The target was the putative Se/S carrier protein-like domain-containing protein from Anaerococcus.

Target sequence: MLGEDFVLFSFEKFEDPAAALDKLKNFDKARLIPLPPEIDAGCGYALRIREKDLTKALAILEESDYDGIFLMERDKNGRRVISSYVF

Starting antibody Fv, numbered sequentially along each chain: VH: QVQLVQSGAEVKKPGSSVKVSCKASGGSLDDYVISWVRQAPGQGLEYLGWIIPELGKTKYNEKFKGRVTITADKSTSTAYMELSSLRSEDTAVYYCARHDLYAYLGPGALDYWGQGTMVTVSS VL: DVVMTQSPLSLPVTLGQPASISCRSSQSLKNPGIIQQLYWFQQRPGQSPRRLIYKVSNRDSGVPDRFSGSGSGTDFTLKISRVEAEDVGVYYCMQLLKQRFTFGQGTKLEIK

Structure prediction before any mutation:
């Protein structure tokens, strides 16, 4: 309905999130967020984009630009649910 | 709705290559991930790799990196898996499988499978 | 990488009786609050694999409710409450971690 599902990229190195966001700075609602505690990664920030923009983001980002990819959604009670993105 | 139809059985000599096709009938590849899985006679399933056809991006099982190449032709809605430097232990049925790239279109991995392609490697 | 180990590898069952298949991963699939990507597939004799269960416990469309999946972390189970003749085949678990797929060895279910 609302289409507010997001994809999160995780990172190992502190400098990588800002570099990745710079490549996607024209993406609507793209931003760095504190890494959700559900995700185990070396860097404490994640890059958030809208799920519908995933293909466009992957056309720009290289595999070396990030560590992992996750889906962030809300359940029927409005609670955050995170899962590994399925490829 | 979308069916995956694979090319026919192949008999190959050691040292040669094989290229198996996987055609998505009744649809396009744009919103899908295509995976390749093989099964040696009497053995279990073994993952080879995947492709996002819309982007041409791939990921391979490290065991096969260097010998396997996965490609896609969007104009014919066909994915391909090529395995080079064939050995007798590469004798197997090779499957393609697909799932939706976007979670909102469909849940989870590998929800549709092709019929399989038998590749026999013998001298 | 992640190794998925199934037990038993051979499972003879009397019609109408329950069956249980175990799948164990070499590393935990669990992070707090993350939905685990653990799958079960059925391969009937002479057929391609068919997805039964996705994300640990969700049955696919058309899968009878006698099939159920459960587990977390390193230990996962597929149960069939009452085995029917059509359930003969090989069952595989599969995990997805960082976009890499790994299958268990398979469990051959037979009617004795």

All structures and changes in binding described here were predicted, not measured.

## Step 1

Binding after heavy-chain D100P and light-chain I34L+F101Y was predicted to improve greatly, making this the running best. Light-chain L34 traded target I39 for F70 while still packing against E38, I82 and S83. Light-chain Y101 kept a ring against the target's terminal F87 and added a hydrogen bond to its backbone. Heavy-chain position 100 made no steady contact either way, though proline may have stiffened its loop. No substitution could be credited alone.

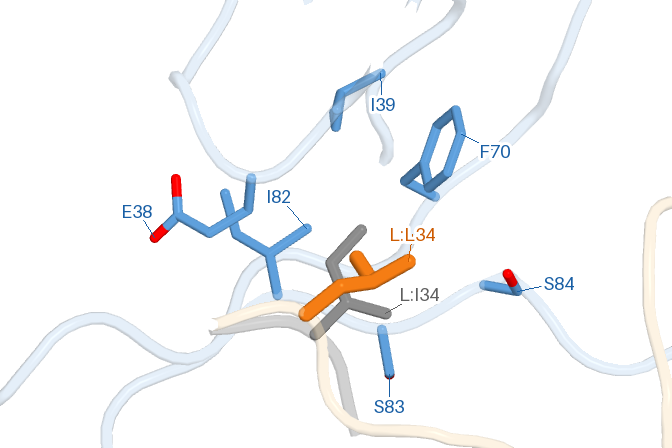
Light-chain I34L, with the old side chain gray, the new one orange, and target residues including E38, F70 and I82 blue. Here and below, any dashes link polar atoms that lie close in one sampled model; the description keeps to bonds found in a majority of the models.

## Step 2

When introduced together, heavy-chain V33I+Y102D and light-chain G33F severely impaired predicted binding. In an altered pose, light-chain F33 reached target G68, I69 and F70, but heavy-chain I33 left target F87. Heavy-chain D102 lost the tyrosine's hold on target E51, K52 and T55, perhaps partly through repulsion by E51.

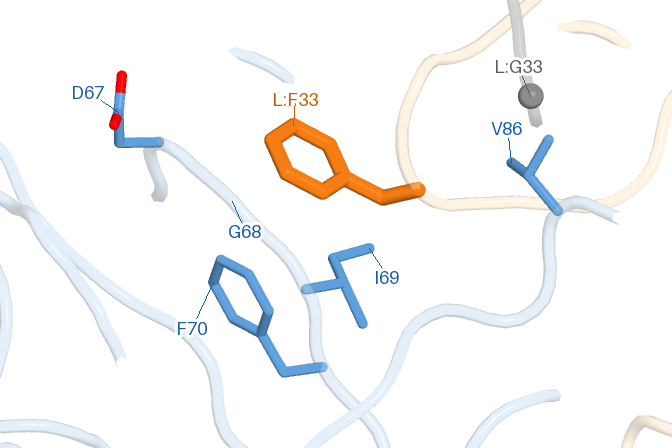
Light-chain G33F near target G68, I69 and F70, with the old binder laid onto the new pose.

## Step 3

The complex bearing heavy-chain L101F and light-chain L34W+Q99R was predicted to be far looser than with the running best. Light-chain R99 gained hydrogen bonds to the target backbone, but heavy-chain F101 lost one to target Y85. Light-chain W34 retained only target E38, suggesting that its bulky ring could not fit where leucine had.

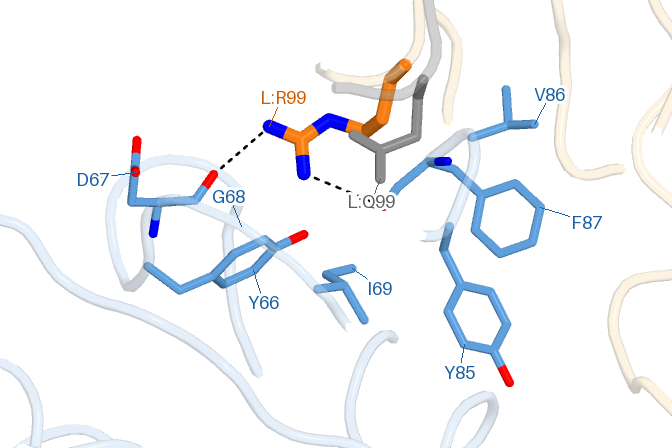
Light-chain Q99R beside target D67, V86 and F87.

## Step 4

With heavy-chain H99L and light-chain L96M, computed binding came out weaker than for the running best. The methionine touched target F87 as well as V86, but the leucine lost histidine's packing and hydrogen bond with V86. Light-chain Y101 also lost its bond to target F87. Extra nonpolar contact apparently did not compensate.

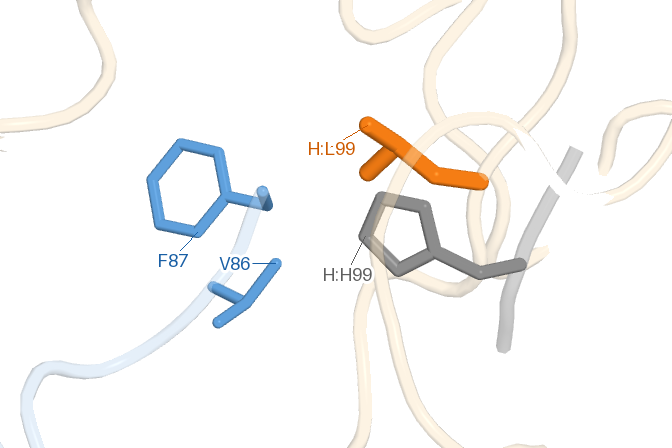
Heavy-chain H99L beside target V86 and F87.

## Step 5

Modelling suggested that light-chain L29P left recognition of the target about the same, and it was not kept. Neither residue at this CDR-L1 position touched the target steadily, although neighbouring light-chain K30 gained a salt bridge to target D40.

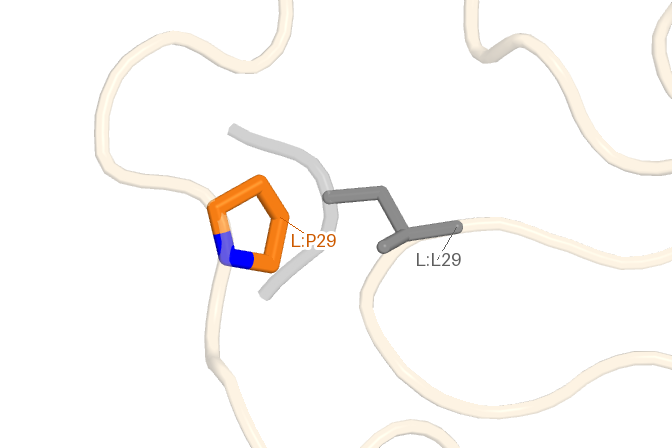
Light-chain L29P, with the old binder laid onto the new pose.

## Step 6

Binding after light-chain G33D+Y39M was predicted to improve, and both substitutions were carried forward. Position 33 still only grazed target E38 and I82, while position 39 lost a marginal contact with target V86. The benefit may have come through loop shape, since light-chain K30 formed a salt bridge with target D40 and light-chain N31 bonded to the backbone of target P37. Heavy-chain H99, however, lost its bond to target V86.

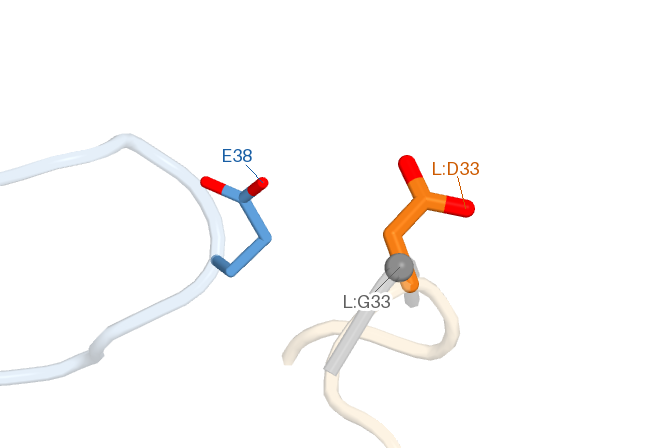
Light-chain G33D beside target E38.

## Step 7

Introducing light-chain L34R+Y101W greatly impaired predicted binding. Arginine abandoned the leucine's contacts with target E38, F70, I82 and S83, plausibly because a charge suited this partly hydrophobic patch poorly. Tryptophan merely brushed target F87 and lost the tyrosine's hydrogen bond.

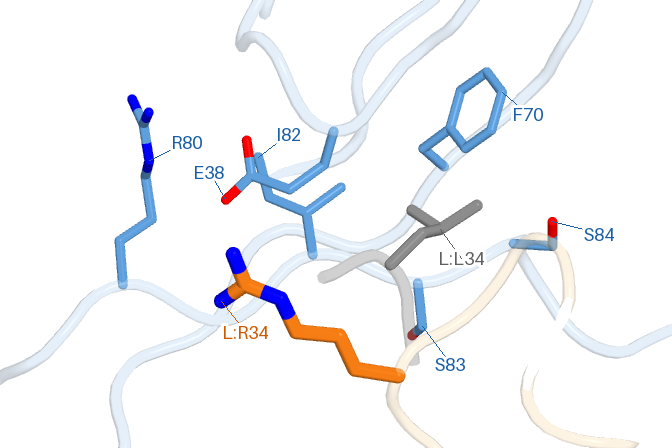
Light-chain L34R near target E38, F70, I82 and S83.

## Step 8

The complex bearing heavy-chain V33A+L101D+Y102I was expected to be far looser than with the running best. No reliable pose emerged, so the new contacts were unknown. The original valine and leucine had both packed against target F87, and shrinking one while charging the other may have stripped that ring of its nonpolar surroundings.

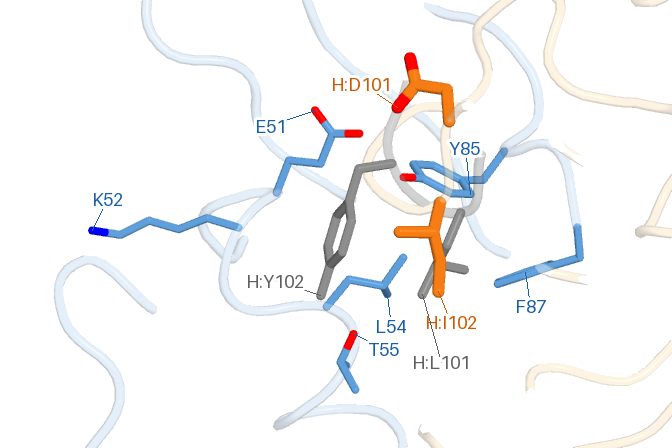
Heavy-chain L101D+Y102I laid onto the earlier pose, near target E51, T55, Y85 and F87.

## Step 9

With heavy-chain L110F, predicted binding came out weaker than for the running best. Neither side chain contacted the target steadily, yet heavy-chain I52 lost its packing against target F87, as did heavy-chain H99 against target V86. The larger residue may have disturbed the site indirectly.

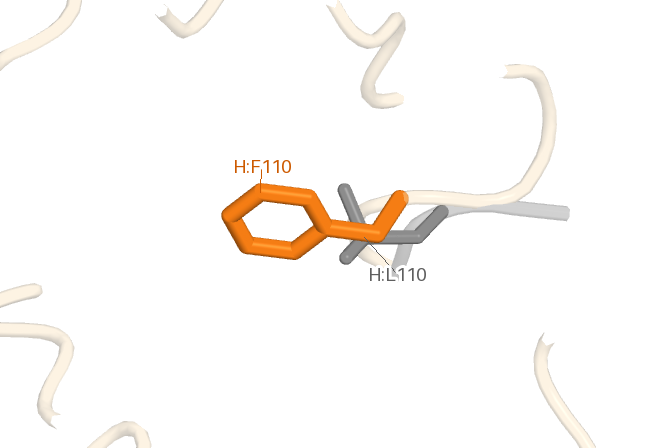
Heavy-chain L110F, with no target residue close enough to draw.

## Step 10

Modelling suggested that heavy-chain L55I+Y104K with light-chain Y101F hindered recognition. Isoleucine preserved the contacts with target helix residues T55, L58 and A59. Lysine, despite its complementary charge, scarcely reached target E51, where tyrosine had packed. Phenylalanine stayed against target F87 but lacked the hydroxyl to bond with its backbone. Either loss could have contributed.

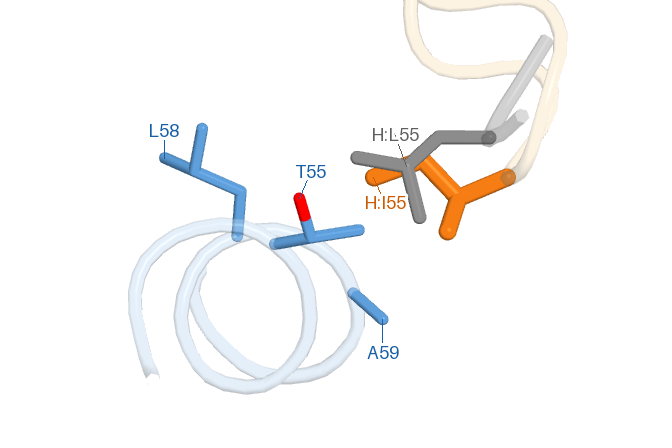
Heavy-chain L55I beside target T55, L58 and A59.

## Step 11

Predicted binding after heavy-chain A103K was reduced. Lysine formed salt bridges with target D5 and E73 and still touched L71, but the alanine's backbone hydrogen bond to target Y85 disappeared. Surface salt bridges often gain little over contact with water, and these apparently did not repay that loss.

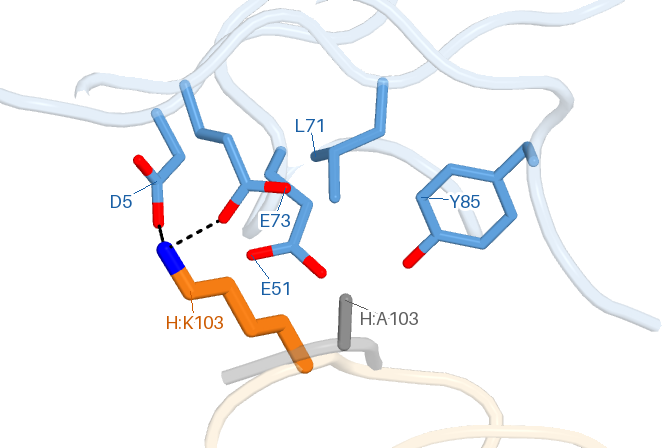
Heavy-chain A103K among target D5, L71, E73 and Y85.

## Step 12

When introduced into the binder now carrying light-chain G33D+Y39M, light-chain L29P improved predicted binding and joined the running best. Proline again made no steady target contact. However, light-chain N31 packed against target P37, heavy-chain H99 regained its bond to target V86, and light-chain Q99 exchanged packing on target F87 for a bond to the D67 backbone. The contrast with step 5 suggested that proline's restraint on the loop helped only in suitable surroundings.

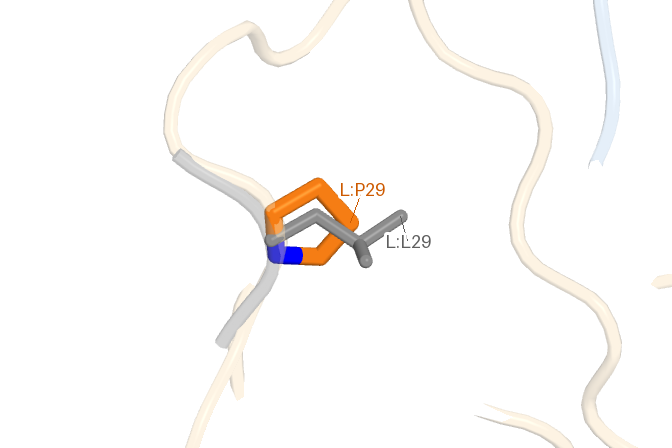
Light-chain L29P, with no target residue near enough to show.

## Step 13

The complex bearing heavy-chain H99F was predicted to be far looser than with the running best. Phenylalanine still packed against target V86 and F87 but could not replace histidine's hydrogen bond to V86. As in step 4, light-chain Y101 also lost its bond to target F87, suggesting that histidine supported a polar network that nonpolar residues could not.

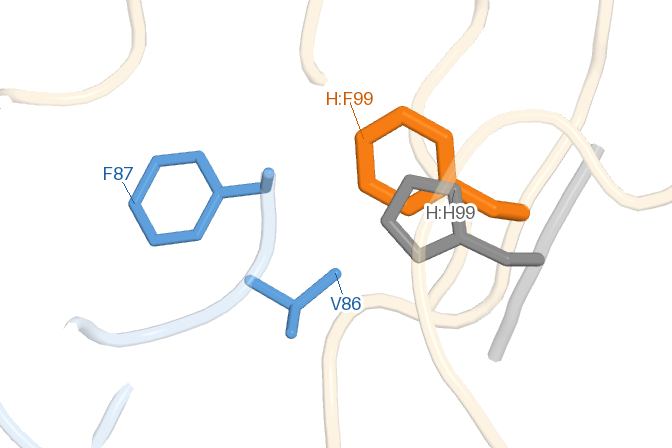
Heavy-chain H99F beside target V86 and F87.

## Step 14

With light-chain K55Y, computed binding came out weaker than for the running best. Tyrosine touched target S83 and bonded to the S84 backbone, but gave up lysine's salt bridge with target E73. Light-chain I35 also stopped packing against target I82. The original charge pair seemed to suit this strand region better.

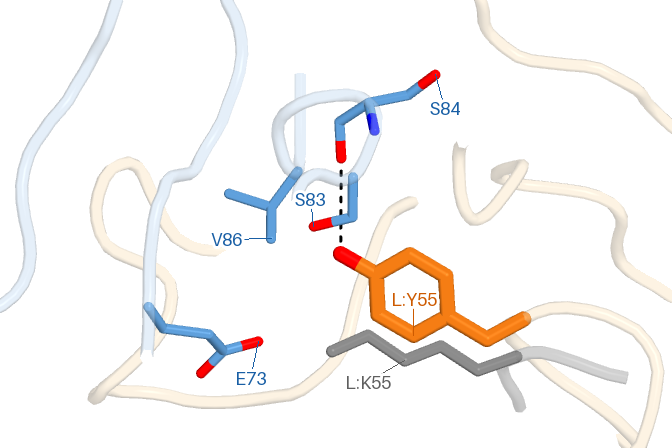
Light-chain K55Y near target E73, S83 and S84.

## Step 15

Modelling suggested that heavy-chain V33K strongly hindered recognition. Lysine kept the contact with target F87 and even bonded to its backbone, but heavy-chain K57 lost target L58 and L61, and heavy-chain A103 lost target L71. Accommodating a long, charged residue beside the ring probably displaced other parts of the interface.

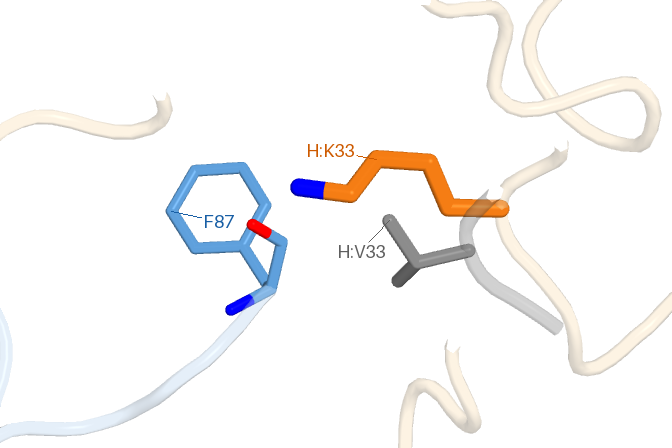
Heavy-chain V33K beside target F87.

## Step 16

Binding after heavy-chain L101N+A103R and light-chain N31L was predicted to fall sharply. Arginine formed salt bridges with target D5, E51 and E73 but lost alanine's backbone bonds to E51 and Y85. Heavy-chain N101 only grazed target Y85 and F87, and light-chain L31 released target P37 and E38. As in step 11, added charge pairs appeared insufficient.

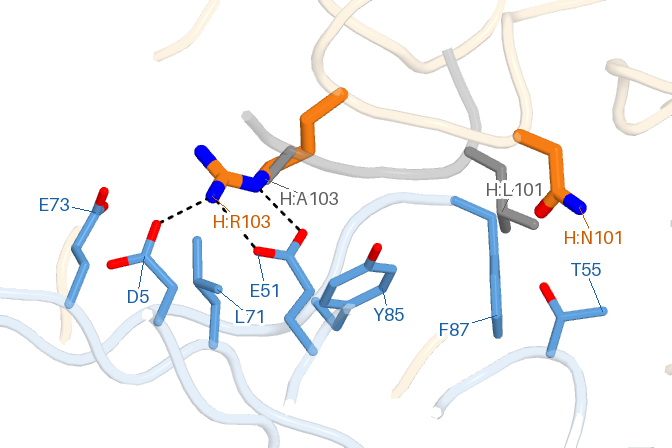
Heavy-chain L101N+A103R among target D5, E51, E73, Y85 and F87.

## Step 17

Introducing heavy-chain Y102R and light-chain D33E+Y101F impaired predicted binding. Arginine paired with target E51 but lost tyrosine's bond to T55, while the new glutamate packed against target E38. Light-chain F101 no longer held target F87. This echoed step 10, although neither step isolated the loss of its hydroxyl.

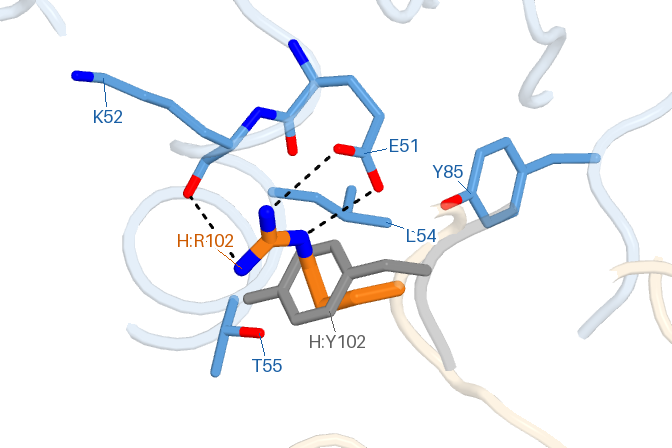
Heavy-chain Y102R beside target E51, K52 and T55.

## Step 18

The complex bearing light-chain L34D was predicted to be far looser than with the running best. Aspartate lost target F70, I82 and S83, retaining only the like-charged E38, and neighbouring light-chain I35 lost its backbone pairing with target I82. This single substitution supported a need for nonpolar packing here.

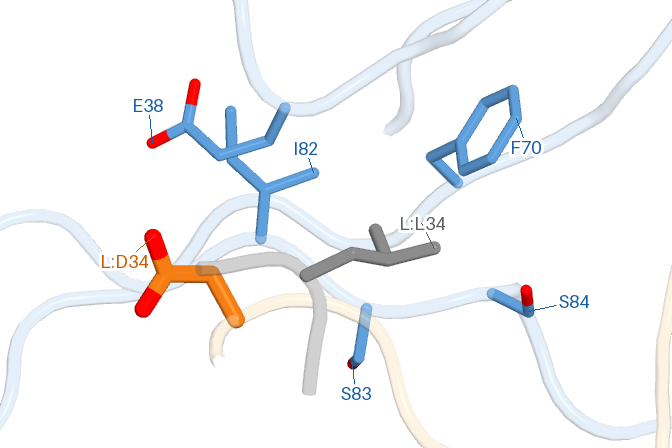
Light-chain L34D near target E38, F70, I82 and S83.

## What the predictions favored

The overall best came from step 12, combining heavy-chain D100P with light-chain L29P+G33D+I34L+Y39M+F101Y. It was predicted to bind far better than the start, with a confidently modelled interface.

Final sequence: VH: QVQLVQSGAEVKKPGSSVKVSCKASGGSLDDYVISWVRQAPGQGLEYLGWIIPELGKTKYNEKFKGRVTITADKSTSTAYMELSSLRSEDTAVYYCARHPLYAYLGPGALDYWGQGTMVTVSS VL: DVVMTQSPLSLPVTLGQPASISCRSSQSPKNPDLIQQLMWFQQRPGQSPRRLIYKVSNRDSGVPDRFSGSGSGTDFTLKISRVEAEDVGVYYCMQLLKQRYTFGQGTKLEIK

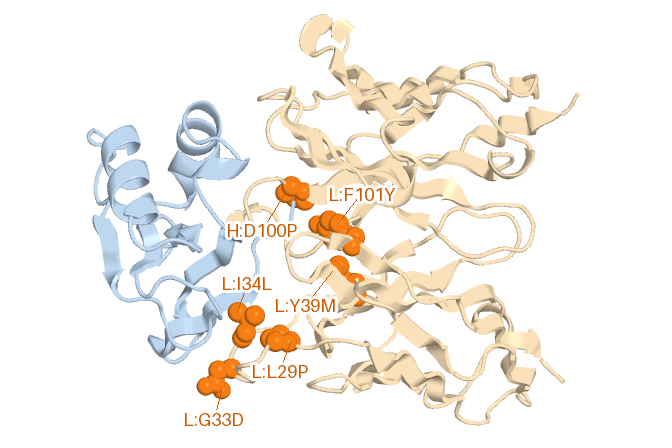
The final complex, with the target pale blue, the binder pale orange and side chains differing from the start as orange spheres.

The predictions favored surrounding target F87 with nonpolar and aromatic side chains: heavy-chain V33, W50, I52 and L101. Rings able to both pack and hydrogen-bond, heavy-chain H99 and light-chain Y101, suited the backbone of target V86 and F87. Heavy-chain L55, K57, Y102 and Y104 lined the target helix, while the small heavy-chain A103 preserved backbone bonds. On the light chain, the preferred residues were aliphatic L34 and I35 against the target strands and a positive K55 opposite target E73, with P29 helping once D33 and M39 were present.

The predictions argued against charge at light-chain 34, lysine at heavy-chain 33, purely nonpolar residues at heavy-chain 99 and extra bulk at heavy-chain 110. They also disfavored long basic residues at heavy-chain 103, which gained salt bridges at the expense of backbone hydrogen bonds.